Tuning a minibinder against a CENP-V/GFA protein

The target is a CENP-V/GFA domain-containing protein from Xanthomonadales, or possibly one domain of it: MALSLRCECGQVEGTVEAGHAYTRASCYCRDCQAYARWLDKPGLTDAHGGTDIVAMNPQAVRITSGAERVSCMSLTDKGLLRWYASCCRTPLGNTPRDGNTAYVGLVAVALSPSKAVDDAFGPAGRTRINVKSAQGEVKPTPLAFVVDGLRIFGGIIGSKLRRQPPSLFFDANGQSIRTPEVLAESERASLYDRD

The starting binder is an 84-residue miniprotein: GRRELAELLIRQMRIFLDIMFSDEPEERERFLAVFERAMERIAEDPGNARAFLQPLPEEFPGLLDPRFYELLFDFIERLFRRAA

The predicted pose of the binder on its target:
Amino acid sequence: MALSLRCECGQVEGTVEAGHAYTRASCYCRDCQAYARWLDKPGLTDAHGGTDIVAMNPQAVRITSGAERVSCMSLTDKGLLRWYASCCRTPLGNTPRDGNTAYVGLVAVALSPSKAVDDAFGPAGRTRINVKSAQGEVKPTPLAFVVDGLRIFGGIIGSKLRRQPPSLFFDANGQSIRTPEVLAESERASLYDRD
Amino acid sequence: GRRELAELLIRQMRIFLDIMFSDEPEERERFLAVFERAMERIAEDPGNARAFLQPLPEEFPGLLDPRFYELLFDFIERLFRRAA
Repeated sequence: MALSLRCECGQVEGTVEAGHAYTRASCYCRDCQAYARWLDKPGLTDAHGGTDIVAMNPQAVRITSGAERVSCMSLTDKGLLRWYASCCRTPLGNTPRDGNTAYVGLVAVALSPSKAVDDAFGPAGRTRINVKSAQGEVKPTPLAFVVDGLRIFGGIIGSKLRRQPPSLFFDANGQSIRTPEVLAESERASLYDRD
Repeated sequence: GRRELAELLIRQMRIFLDIMFSDEPEERERFLAVFERAMERIAEDPGNARAFLQPLPEEFPGLLDPRFYELLFDFIERLFRRAA
């Protein structure tokens, strides 16, 4: 089953093969909330500050047009790489800095159509992580965490054992296709202090 | 070999913790230090893998669900058995 990855203005497009997702999770961590504030767009988080993420093997995802509009930032020099469409600041996905790790957290606002996303990955919020940082109360999901966390860990290990090549946002040498813009300390601090 | 597997598991555990527990940097580092010691000992004596893993739930009982620890330990044991 194929889904579309698409920025809000339509200049960045891609395809997602649904069969290789590890999980769909809402992440309430401070970094995800700060990133949403940096993007400064409506509709990026739920009412409790959570970002809806589809974690998957990056080999199932391809950018088919508009790759020149894909930009990269990170909140710190050691944090996740955060990939977005520069034309409209639509978040696309987040990756570790190691291009040989088979993980991309696609941001579900960029996935369409919404019904196909729910059909393929289940409804938003079945796994909730970092809930202590949520705005208001969000209950943790311990059983879903067990299953879905092991899918992520096992998938990353399996890809390393198979020597899966880098893909999506990384070249064949494992280098990111963009140099990330790392936020200055003062800009970063203002994004975390908006409680 | 077993040492290469241990090094791989240590690196991938760090990445996993960074993804799933991004709000708890000090606890992640403490967990990872204990995990690293366990992996090194298992590489030298894989028949005692569960004994070397027991400090994780004992020192970090709230970090991961007990069912996660059990499934993780089974997975690690199977990997080292196949690497032998």

Binder helices 1 and 4 lie against a largely hydrophobic helical stretch of the target, from Leu143 to Lys160. Helix 1 and the loop after it also reach target Cys29, Pro96, Thr101 and Asn130. All structures and binding effects here are computed, not measured. Each mutant is built on the running best and compared with it.

What does Asp23Phe do in the loop after helix 1? Prediction: binding is weaker. Asp23 touches target Cys29 and Arg30 and hydrogen-bonds to Ser133 and the Arg30 backbone. Phenylalanine's ring cannot make those bonds and finds no lasting contact, suggesting that this spot needs a polar group.

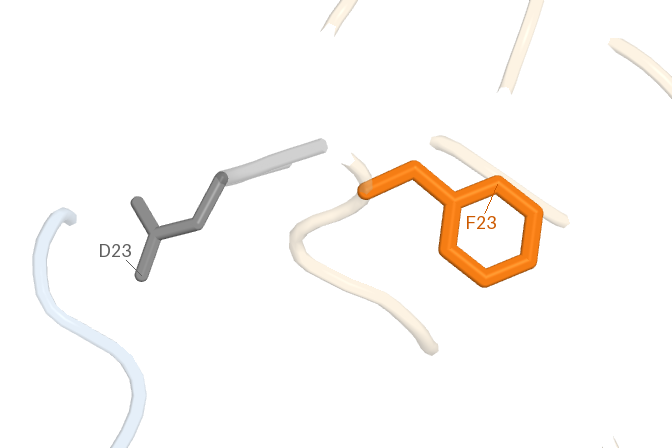
Asp23Phe, with the old binder overlaid on the new pose and no target residue near enough to draw; close-ups show old side chains gray, new ones orange and target residues blue. Throughout, dashed lines are the polar contacts of just the one model drawn; a bond that most other predictions lack is treated as absent in the text.

How do Gln12Arg and Ile15Ala fare together in helix 1? Prediction: the mutant is less likely to bind. Arg12 gains hydrogen bonds to the target backbone but brings positive charge near target Lys160, while the small Ala15 keeps target Thr101 and loses Pro96. Either could be responsible.

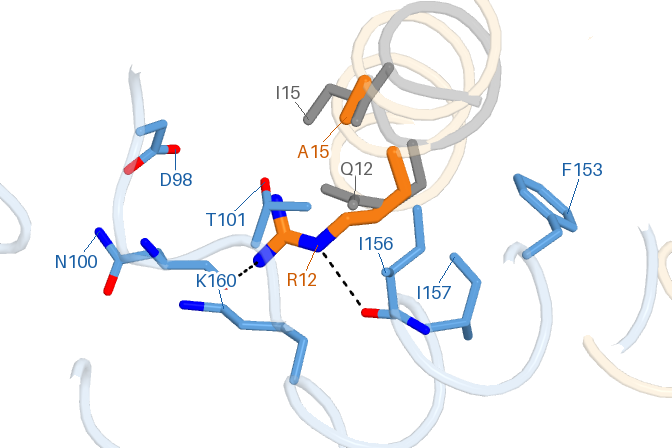
Gln12Arg and Ile15Ala, with target Pro-free neighbours Thr101, Ile156, Ile157 and Lys160.

What about Leu72Phe in helix 4? Prediction: binding weakens. The ring keeps leucine's contact with target Phe153 and adds Leu150, so the contacts do not explain the decline.

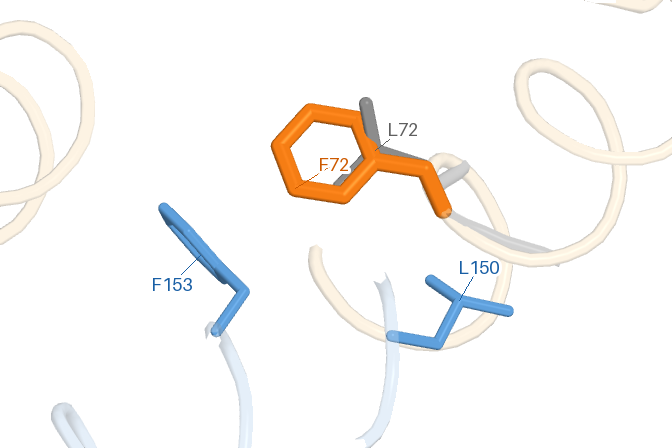
Leu72Phe beside target Leu150 and Phe153.

What happens with Leu64Pro, in the loop before helix 4? Prediction: binding is weaker. Both residues touch target Phe145, but binder Phe75 loses target Ile157 as other contacts form. Proline's rigid backbone may shift the helix that follows.

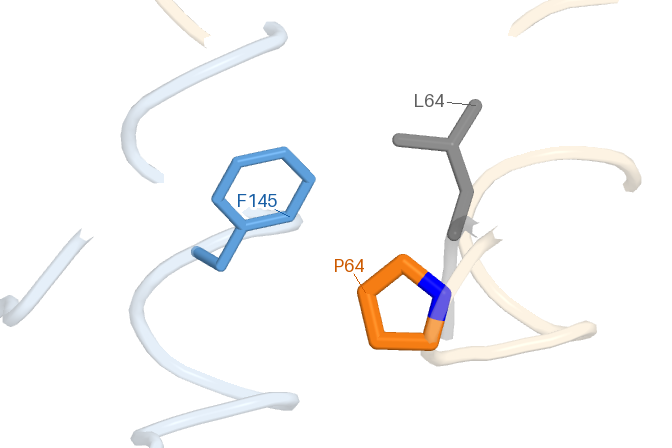
Leu64Pro beside target Phe145, with the old binder overlaid on the new pose.

How does Phe68Leu affect helix 4? Prediction: binding is much weaker. Phe68 spans target Phe145, Val146, Gly149 and Leu150, whereas leucine reaches only Val146 and Leu150. Glycine's lack of a side chain probably leaves a hollow that the flat ring fills.

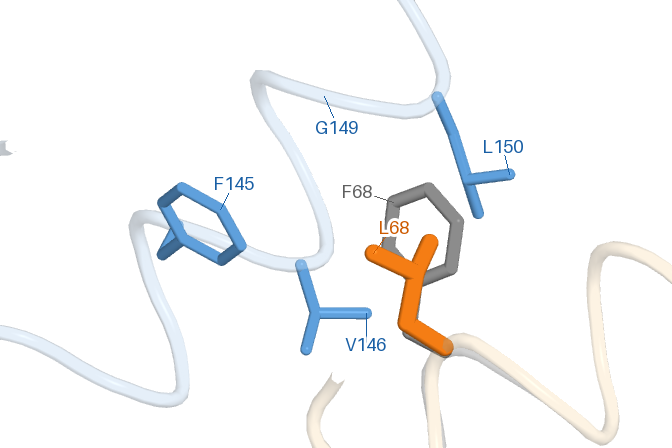
Phe68Leu with target Phe145, Val146, Gly149 and Leu150.

And Phe68Val? Prediction: this mutant is far less likely to bind. The shorter valine retains only target Val146, and binder Leu72 comes away from target Phe153. Hydrophobicity alone seems insufficient here.

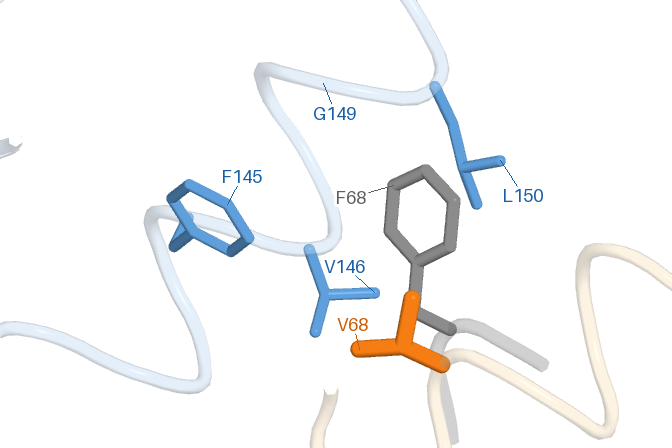
Phe68Val with target Phe145, Val146, Gly149 and Leu150.

What follows from Leu9Glu in helix 1? Prediction: binding weakens. Leucine rests on target Phe153 and Ile157, while glutamate only grazes Ile157. A charged group is probably a poor match for this oily patch.

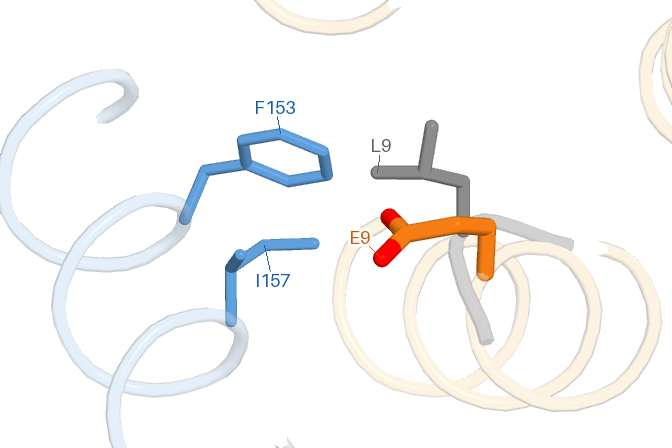
Leu9Glu near target Phe153 and Ile157.

How does Leu9Tyr compare with the running best? Prediction: binding is far weaker. Tyrosine still touches target Phe153 and Ile157, though binder Gln12 loses target Lys160. The ring may fit badly, but the contacts hardly explain so large a drop.

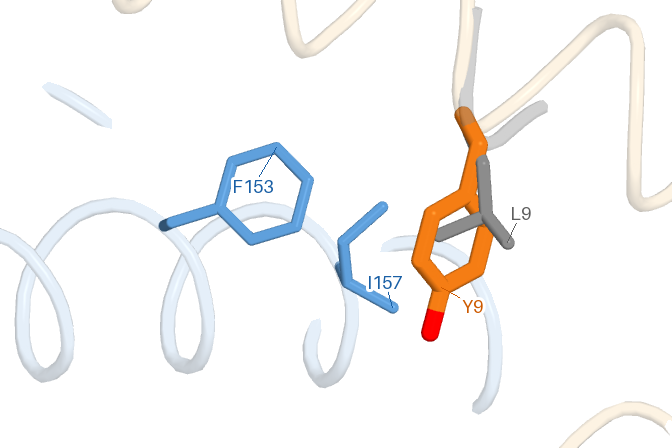
Leu9Tyr near target Phe153 and Ile157.

What does Phe75Trp do in helix 4? Prediction: the binder becomes less likely to bind. Tryptophan keeps target Phe153 and Ile157 and adds Gly154. No lost contact accounts for the result, and touching more of the target need not mean fitting better.

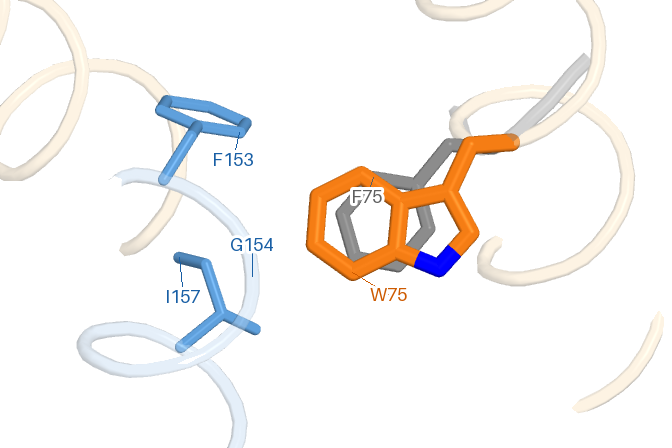
Phe75Trp with target Phe153, Gly154 and Ile157.

What if Leu8His in helix 1 is paired with Asp23Glu? Prediction: binding is weaker. His8 keeps target Ile157 and Lys160 and adds a hydrogen bond to the Ile157 backbone, while Glu23 preserves aspartate's contacts. Nearby, binder Leu9, Gln12 and Ser22 lose contacts, but neither mutation can be singled out.

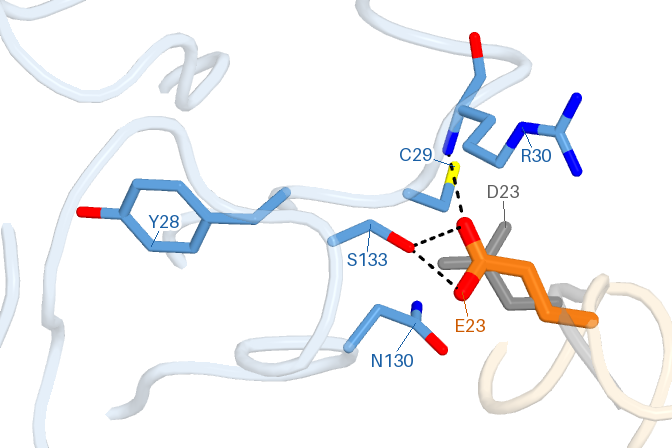
Asp23Glu with target Cys29, Arg30 and Ser133.

How does Leu71Gly fare in helix 4? Prediction: binding is stronger, and this mutant becomes the running best. Leucine lies against target Leu150, which glycine scarcely reaches. Removing the side chain may let the surfaces settle together, since binder Met20 now meets target Ile152. Binder Glu24 also gains a salt bridge to target Lys132, though that appears in the Phe68Val and Leu9Glu mutants too.

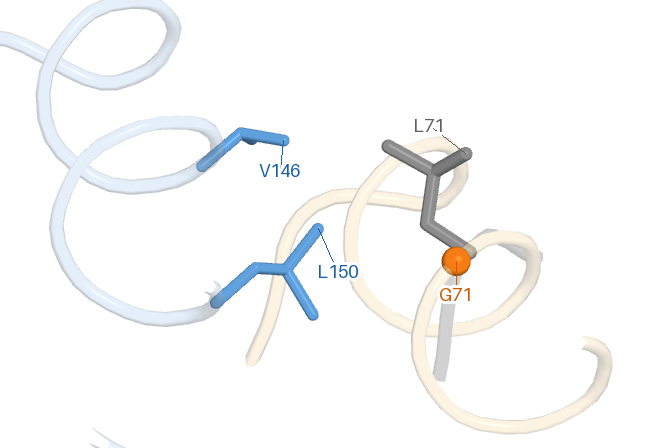
Leu71Gly near target Val146 and Leu150.

With Gly71 in place, what does Gln12Leu do? Prediction: binding is much weaker. Leucine keeps target Ile156 and Ile157 but trades Lys160 for Phe153, and binder Phe16 and Met20 lose target Ile152. Position 12 may need a polar tip near the lysine as well as a nonpolar stem.

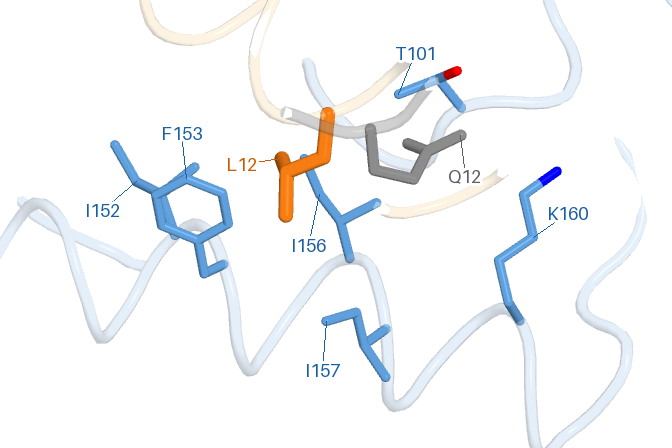
Gln12Leu with target Phe153, Ile156, Ile157 and Lys160.

What comes of combining Gln12Tyr and Phe68Asn? Prediction: the mutant is far less likely to bind. Tyr12 keeps glutamine's partners and adds target Thr101, but the small, polar Asn68 holds only target Val146. That resembles Phe68Val, although the effects of this pair cannot be separated.

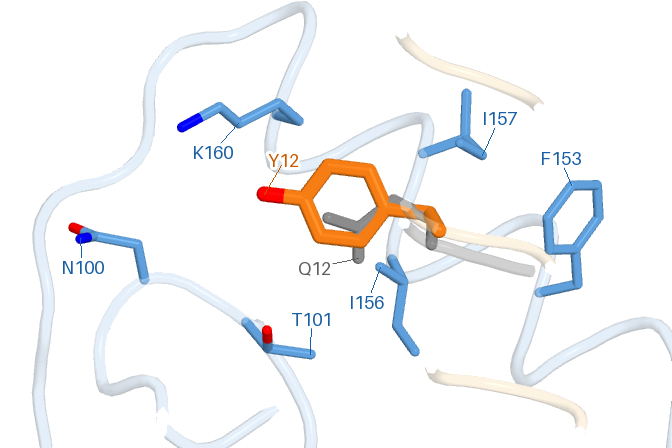
Gln12Tyr with target Thr101, Ile156, Ile157 and Lys160.

How about Leu9Pro with Phe68Trp? Prediction: binding weakens sharply. Pro9 only brushes target Phe153 and Ile157 and may distort helix 1. Trp68, despite its size, loses target Phe145 and Gly149, hinting that shape matters there. Either mutation could drive the drop.

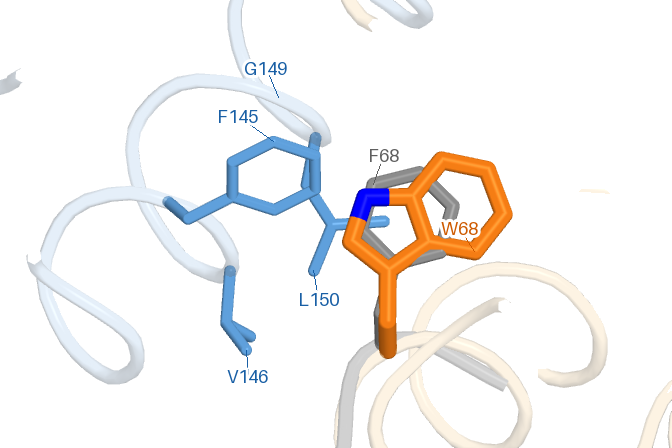
Phe68Trp with target Phe145, Val146, Gly149 and Leu150.

What does Met20Leu do at the end of helix 1? Prediction: binding strengthens, so Leu20 joins Gly71 in the running best. Leucine keeps target Phe145 and Ile152, gives up Ile129, and restores a backbone hydrogen bond to target Asn130 seen in the starting design. Being less flexible than methionine, it may seat the helix end more firmly. The salt bridge from binder Glu24 disappears, so it seems dispensable.

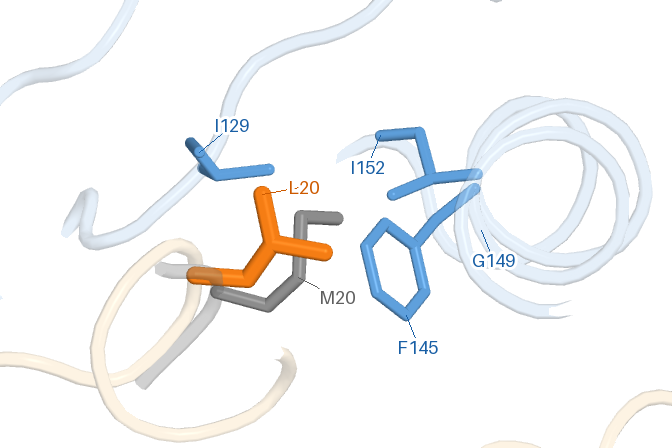
Met20Leu with target Ile129, Phe145 and Ile152.

What is the effect of Gly71Asn? Prediction: binding is far weaker. Asparagine presses on target Leu150, which glycine leaves almost untouched. Like leucine, it may crowd this spot, and it also sets a polar amide against a hydrophobic side chain.

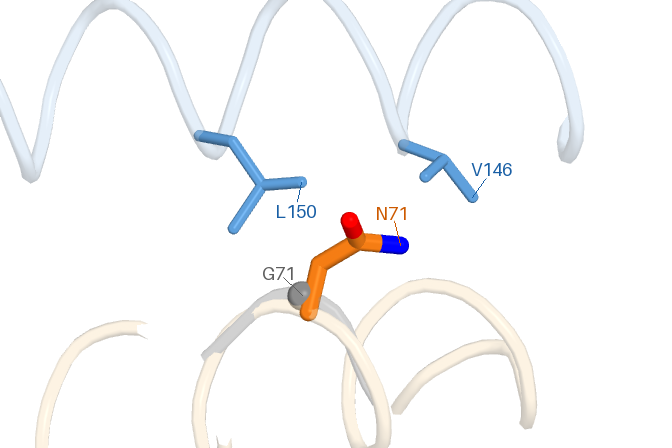
Gly71Asn near target Val146 and Leu150.

How do Leu8Phe and Phe16Tyr fare together in helix 1? Prediction: the binder is much less likely to bind. Phe8 adds target Ile157 to its Lys160 contact, and Tyr16 keeps target Gly149, Ile152 and Phe153. However, binder Leu9 loses target Phe153 and binder Phe68 loses target Phe145. Either the added bulk or a hydroxyl in nonpolar surroundings could disturb the packing.

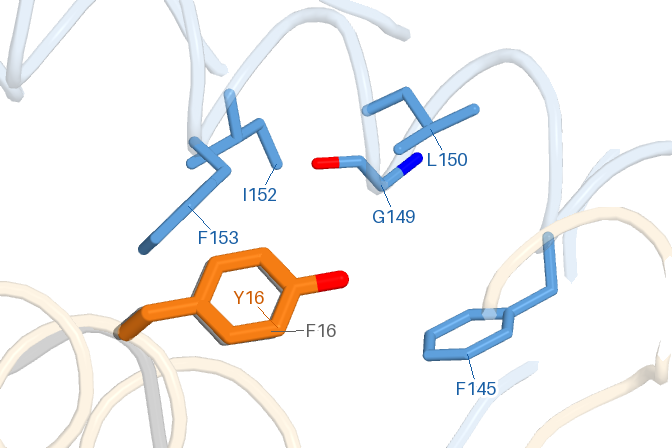
Phe16Tyr with target Gly149, Ile152 and Phe153.

What happens with Leu8Ile and Gln12Glu? Prediction: binding is stronger, and both mutations enter the running best. Ile8 touches target Lys160, as leucine does. Glu12 keeps glutamine's packing and adds a salt bridge to Lys160 and a hydrogen bond to target Thr101. These plausibly outweigh the like charges now close together, binder Glu12 with target Asp98 and binder Arg11 with target Lys160, though neither mutation is tested alone.

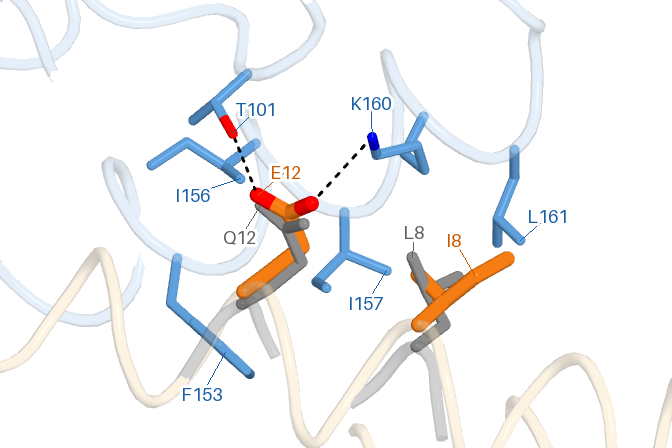
Gln12Glu and Leu8Ile with target Thr101, Ile156, Ile157 and Lys160.

The best design overall carries Leu8Ile, Gln12Glu, Met20Leu and Leu71Gly. Its predicted binding is much stronger than the starting binder's, and its interface is modelled with confidence: GRRELAEILIREMRIFLDILFSDEPEERERFLAVFERAMERIAEDPGNARAFLQPLPEEFPGLLDPRFYEGLFDFIERLFRRAA

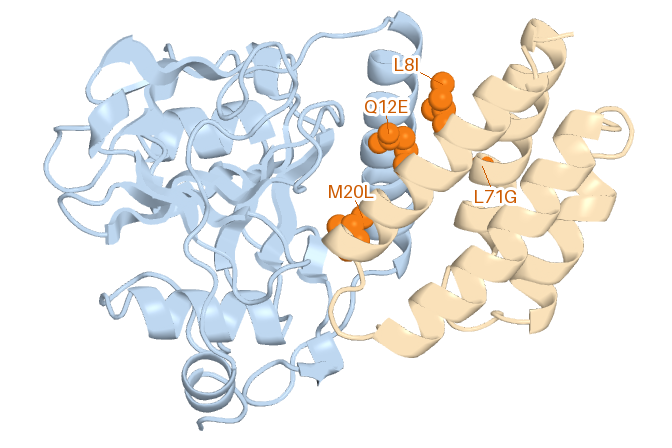
The final complex, with the target pale blue, the binder pale orange and side chains that differ from the start as orange spheres.

The predictions favor a closely fitted hydrophobic core against the target helix. Binder Phe68 covers target Phe145, Val146, Gly149 and Leu150, and binder Leu9, Phe16, Leu72 and Phe75 gather around target Phe153. Leucine suits binder positions 20 and 64 beside target Phe145, while position 71 does best as glycine, leaving room for target Leu150.

At the edges, the predictions favor matched polar groups: binder Asp23 for hydrogen bonds to target Ser133 and the Arg30 backbone, and binder Glu12, accompanied by Ile8, for target Lys160 and Thr101. They argue against replacing Phe68, placing larger rings at binder positions 9, 72 or 75, putting charge at 9 or proline at 64, and making 12 or 23 purely hydrophobic.